Student: An arginine, long and positively charged, stands out on a helix of our target, UPF0235 protein TPL01_18150 from Sulfuriferula.

The target reads: MALTWFKTSGDSVQLFLHIQPGAKTTEIAGVHGDALKIRIAAAATEGKANAVLRTFIARTLGVSVRCVQIRSGEKGRRKILEIASLDDAAIQKLEQMGSGHGESA

The starting 69-residue minibinder reads: SLSEEEIFQIVLKAVPGLVSDYAEKGKSREEVSRAFEYLVDFMKAQGVSERSIDDIRVTFDDLADASFN

Co-folded model of the target and the binder:
């Protein structure tokens, strides 16, 4: 079984994430073991980091925030997100997220 | 001029501060929601899509629920 930070199943994908709250900006920090590390510009309390994380993932993949659900780790830093209805373009974006190179002009 | 995406990111970045500032000042959930609706009006005037506005609304609601109850 190969280690990877995401797993596809039919039309959905599970993401295995390690969250670092309290950052100045929300950004991908790279793959660390079996998880993608993400810095979150929000305090670690009361679902604030979760709200910012869901939006960041949704915008990065081009899907609605409503398609991004936290399946496990609601209160912890290690989280499993489930994303419904991914198309090929969104899966390509997932692969790019793990490379450590977010492209911009 | 700012693109739709740039405007989206500016507003999204401002939402946590808006919520925390109102909560720290003892304002009500209703008051911060009213302030947020001004941001919605701004985004509409700038041509931000309804889908993008809905995404920010979900984010706002989550943050406000966490801060006010």
């Amino acid at each position: 079984m190969a280690l990877t930070w995401f797993k596809t199943s039919g039309d959905s994908v599970q993401l295995f994430l390690h969250i670092q709250p309290g950052a100045k900006t929300t950004e991908i920090a790279g793959v660390h073991g079996d998880a993608l590390k993400i810095r979150i510009a929000a305090a670690a309390t009361e679902g604030k980091a979760n709200a910012v994380l869901r939006t960041f993932i949704a915008r990065t993949l081009g899907v609605s925030v409503r398609c991004v659900q936290i399946r496990s780790g609601e209160k912890g830093r290690r989280k499993i997100l489930e994303i419904a209805s991914l198309d090929d373009a969104a899966i390509q974006k997932l692969e790019q997220m793990g490379s450590g190179h977010g492209e911009s002009a | 001029s700012l693109s739709e995406e740039e405007i989206f990111q500016i507003v999204l970045k401002a939402v946590p501060g808006l919520v925390s500032d109102y909560a720290e000042k003892g304002k009500s959930r209703e008051e911060v929601s009213r302030a947020f609706e001004y941001l919605v009006d701004f985004m509409k005037a700038q041509g931000v899509s309804e889908r993008s506005i809905d995404d920010i609304r979900v984010t706002f609601d989550d943050l406000a629920d966490a801060s006010f109850n």

Tutor: Every structure and binding effect here is computed rather than measured. The starting binder has no reliably predicted position on the target.

Student: What does L12E/V58I do, in the binder's first and third helices?

Tutor: It ranks lower than the start, which remains the running best. One swap trades a hydrocarbon for a charge and the other adds a methylene, but neither design docks convincingly, so contacts cannot explain the difference.

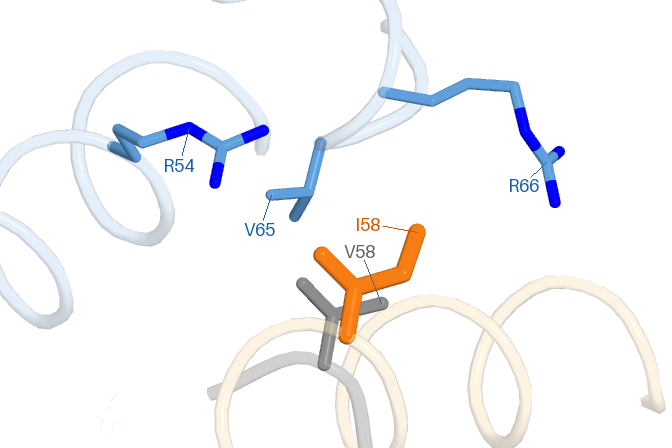
V58I near target Arg54, Val65 and Arg66, with the old side chain gray, the new one orange and target residues blue. Throughout, dashed lines are the polar contacts of just the one model drawn; some don't hold up in repeat predictions, and the text doesn't count them.

Student: And D55E, in the third helix?

Tutor: Predicted binding is weaker. The charge stays and the side chain lengthens, but the placement is still too uncertain to interpret.

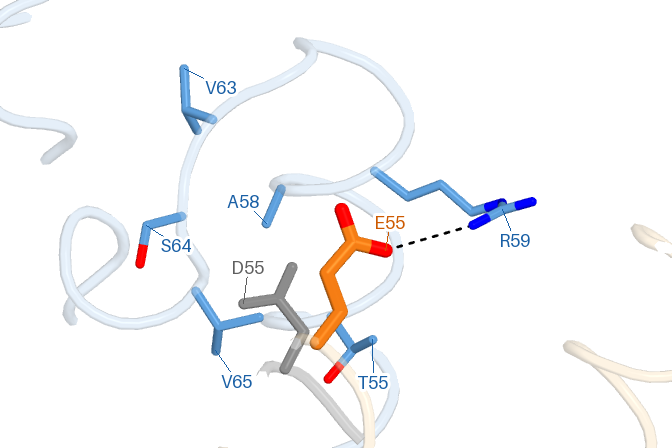
D55E with target Thr55, Ala58, Arg59 and Val63 to Val65.

Student: What about E4D, in the first helix?

Tutor: It ranks far higher and becomes the running best. A credible complex appears, with binder Asp4 grazing the target's Arg59. An acid suits that neighbor, but glutamate is acidic too, and so faint a contact hardly explains the gain.

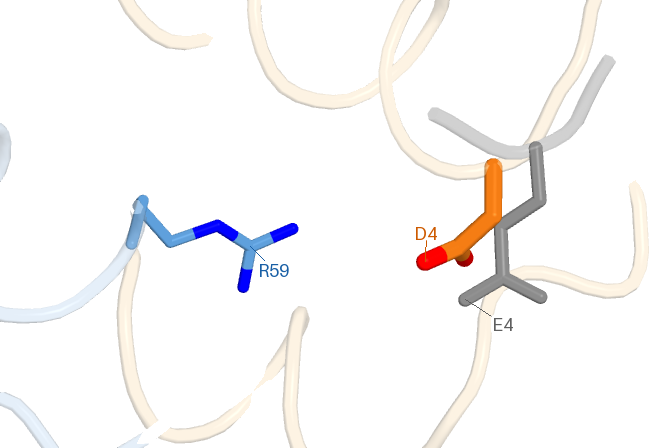
E4D beside target Arg59.

Student: One turn along, F8R?

Tutor: That scores far below the running best. Binder Phe8 rests against the target's Thr55 and Arg59; with arginine there, no dependable docking remains. Losing the flat hydrophobic ring and putting like charges together may both hurt.

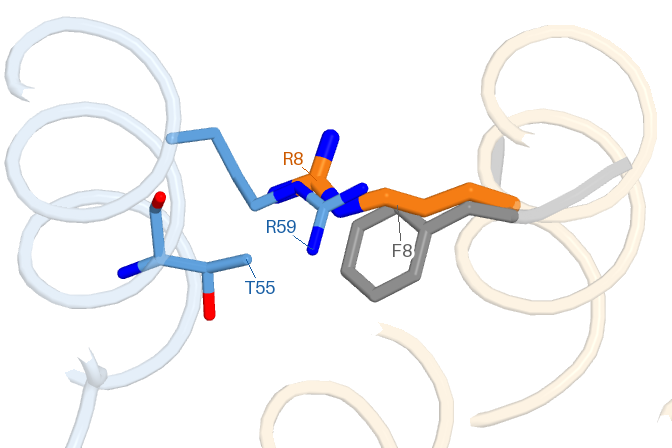
F8R laid onto the earlier design's pose, with target Thr55 and Arg59.

Student: How does A66F fare, near the binder's end?

Tutor: It comes out behind in the prediction. Phenylalanine presses on the target's Gly47, which alanine only skims, and binder Pro16 gains packing against target Lys48. However, binder Arg51 loses its hydrogen bond to the target's Gly62 backbone. Perhaps extra bulk at one end disturbs the other.

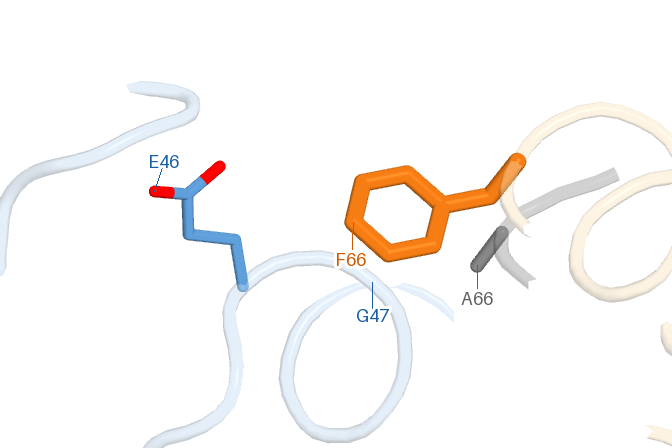
A66F with target Glu46 and Gly47.

Student: And D55Q?

Tutor: Predicted binding is much weaker. Binder Asp55 forms a salt bridge with the target's Arg59, and both packs against target Val65 and hydrogen-bonds to its backbone. Glutamine is longer and neutral, and leaves the binder without a clear placement. Since glutamate also ranks lower, albeit in the starting design, length probably matters alongside charge.

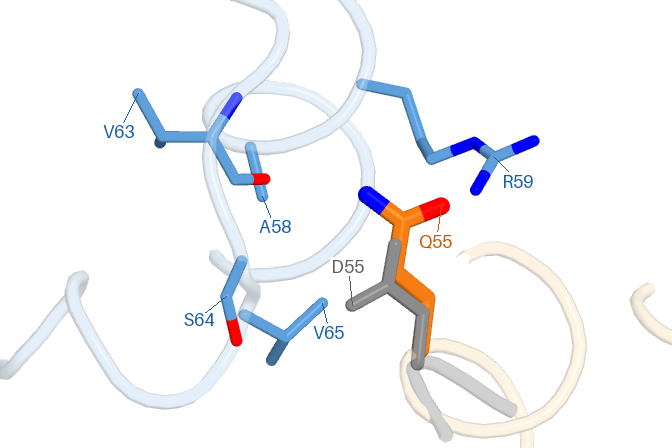
D55Q laid onto the earlier design's pose, with target Ala58, Arg59 and Val63 to Val65.

Student: What happens with A35R/Y38G, in the second helix?

Tutor: This design ranks higher, and both swaps carry forward into the running best. Neither position touches the target consistently, before or after, though binder Ser20 gains a hydrogen bond to target Lys48. The effect may be indirect, and neither swap can be credited alone.

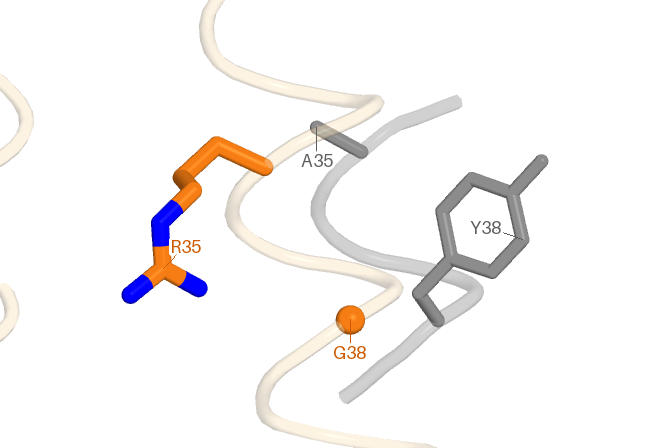
A35R/Y38G, with no target residue close enough to draw.

Student: What about F8Q?

Tutor: It falls far behind in the prediction. The ring's packing on the target's Thr55 and Arg59 gives way to an uncertain complex. Glutamine is uncharged, so repulsion alone seems insufficient to explain this position; the ring itself probably matters.

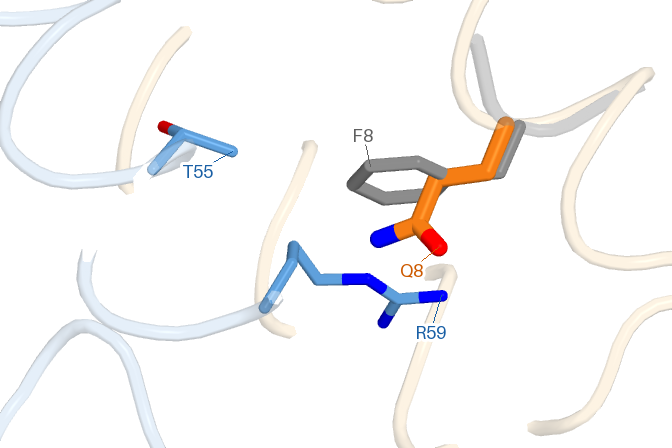
F8Q laid onto the earlier design's pose, with target Thr55 and Arg59.

Student: And F8W/R51F, in the first and third helices?

Tutor: The pair scores far below the running best. Tryptophan keeps target Arg59 but exchanges Thr55 for Phe56 and Thr60. Binder Phe51 leans on target Ser64, where the arginine brushes Arg59 and the Gly62 to Ser64 loop. Binder Val11 picks up target Thr55, and binder Asp55 picks up Ser64. Yet the binder's Glu5, Ser52 and Asp55 all lose their polar links to Arg59, which likely outweighs the new contacts. Either swap could be responsible.

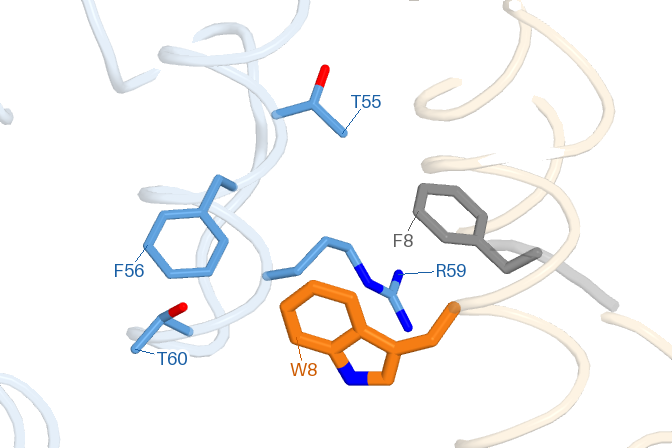
F8W with target Thr55, Phe56, Arg59 and Thr60.

Student: How about E5A/L12V, both in the first helix?

Tutor: Predicted binding is far weaker, and no trustworthy placement survives. In the running best, binder Glu5 pairs with the target's Arg59 and binder Leu12 lies against its Thr55. Alanine removes the charge and valine has less reach, but their effects cannot be separated.

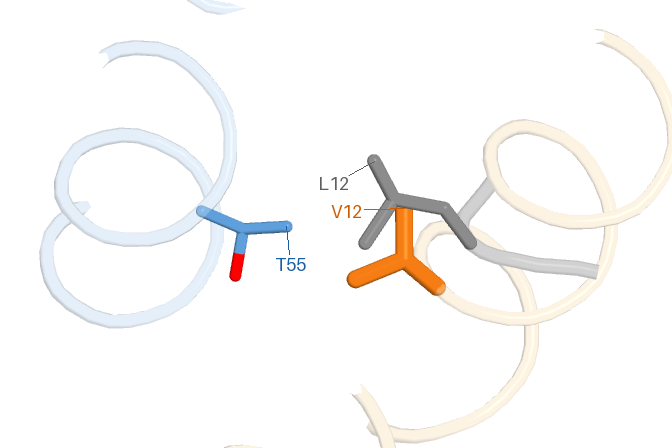
L12V beside target Thr55.

Student: What does R51L do alone?

Tutor: It ranks much lower, with the docking unresolved. Binder Arg51 only lightly contacts the target's Arg59 and Gly62 to Ser64, which hardly accounts for so large a drop. Its long polar side chain may suit the loop's backbone in a way that leucine and phenylalanine cannot.

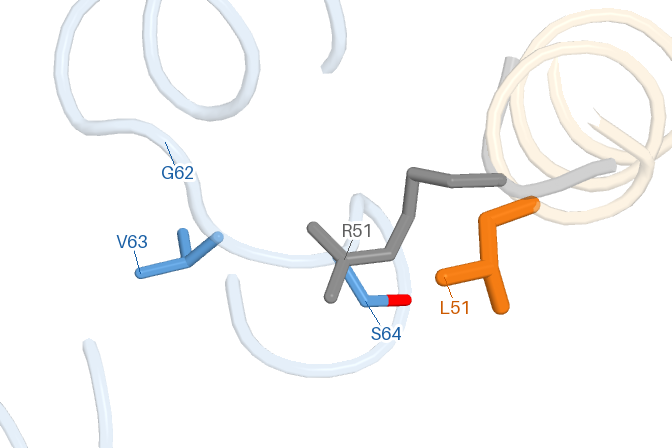
R51L with target Gly62, Val63 and Ser64.

Student: And D54P/L63Y, in the third helix?

Tutor: That design comes out far behind in the prediction. Binder Asp54 has a salt bridge to the target's Arg66, and binder Leu63 nestles against its Lys48 and Ala51; the variant has no settled position. Proline removes the charge and may kink the helix, while tyrosine may be too bulky.

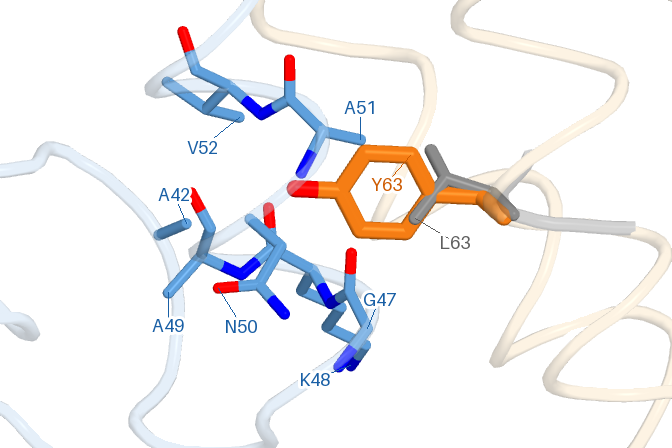
L63Y laid onto the earlier design's pose, with target Ala42 and Gly47 to Val52.

Student: What about D55F?

Tutor: It scores far below the running best. Phenylalanine packs against the target's Ala58 and Arg59 in place of aspartate's salt bridge and backbone hydrogen bond. The binder shifts: its Gln9 reaches target Thr26 and its Leu12 meets target Val52. Meanwhile binder Phe8 loses target Thr55, Ser20 loses Lys48, and Asp54 loses Arg66. Taking all the swaps here together, a short acid appears to hold the binder in register.

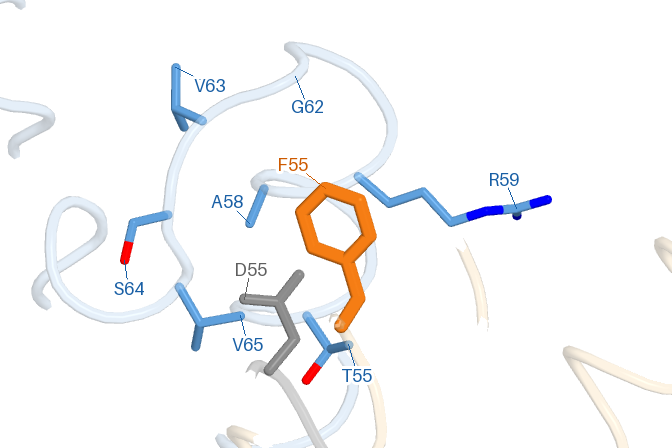
D55F with target Thr55, Ala58, Arg59 and Gly62 to Val65.

Student: And L63V?

Tutor: Predicted binding is weaker. Leucine packs on the target's Lys48 and Ala51, whereas valine just grazes Ala51. It is probably too short, so this spot seems to need reach as well as hydrophobicity.

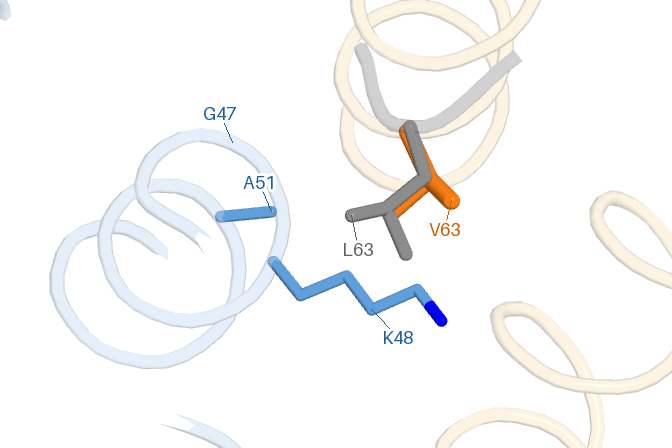
L63V with target Gly47, Lys48 and Ala51.

Student: How does L12E/S52K fare?

Tutor: It ranks far lower. Binder Leu12 packs against the target's Thr55 and binder Ser52 hydrogen-bonds to its Arg59, but the variant cannot be placed with confidence. Lysine may repel that arginine, and glutamate may suit the packing poorly. Leu12 never changes alone in these designs, so its share is unclear.

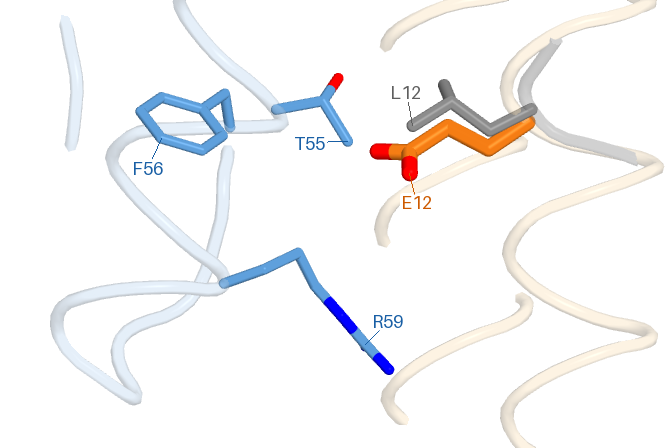
L12E laid onto the earlier design's pose, with target Thr55, Phe56 and Arg59.

Student: What about P16Q, in the first helix?

Tutor: It comes out far ahead in the prediction and becomes the running best. Proline just skims the target's Val52; glutamine also brushes Ala41 and Ala42. Binder Asp4 gains a salt bridge to target Arg59, and binder Asp62 packs on target Ala51, while binder Leu12 leaves target Thr55. Glutamine's own contacts are light, so the gain may come from restoring a backbone hydrogen-bond donor and letting the helix settle differently.

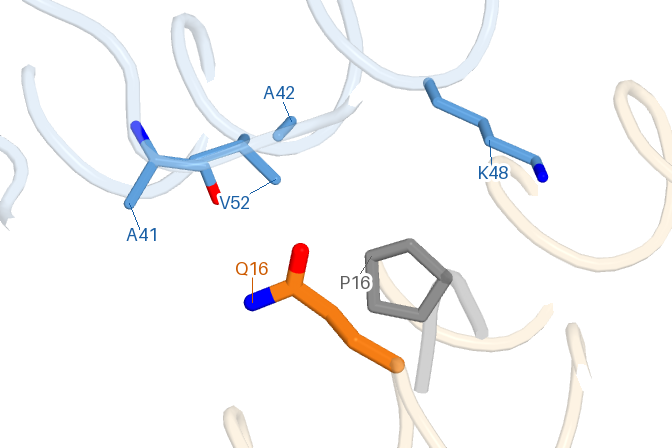
P16Q with target Ala41, Ala42, Lys48 and Val52.

Student: Which design is best overall?

Tutor: That one, carrying E4D/P16Q/A35R/Y38G. It ranks far higher than the start, and its predicted interface is confident.

Its sequence is: SLSDEEIFQIVLKAVQGLVSDYAEKGKSREEVSRRFEGLVDFMKAQGVSERSIDDIRVTFDDLADASFN

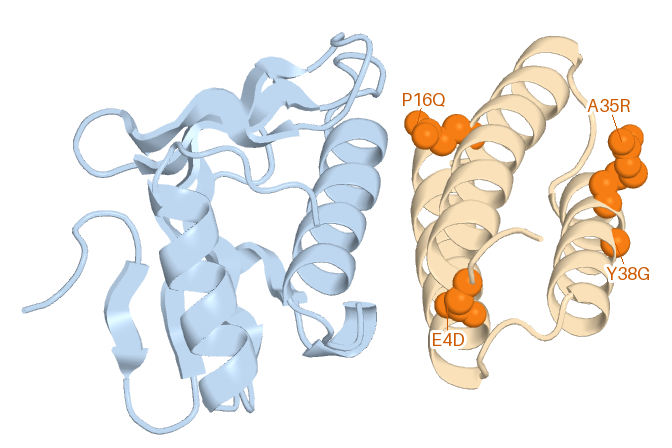
The final complex, target pale blue and binder pale orange, with side chains that differ from the start as orange spheres.

Student: So what does this target want from a binder?

Tutor: The predictions favor surrounding its Arg59 with the binder's acidic Asp4, Glu5 and Asp55, small polar Ser52, and the ring of Phe8, which also covers target Thr55. Binder Asp55 looks especially particular, since it also meets the target's Val65 backbone.

Along the third helix, binder Asp54 and Asp62 pair with target Arg66 and Arg54, respectively. Binder Arg51 hydrogen-bonds to the target's Gly62 backbone, and binder Thr59 to target Thr55. Hydrophobic packing comes from binder Val58 on target Val65 and Arg66, Leu63 on Lys48 and Ala51, and little Ala66 on Gly47. The modelled contacts of Val58, Thr59 and Asp62 are not tested by any single swap.

On the binder, the predictions favor glutamine over proline at 16. They argue against positive charge facing the target's Arg59, losing the ring at 8, replacing aspartate at 55, hydrophobic residues at 51, a shorter side chain at 63 and a bulky one at 66.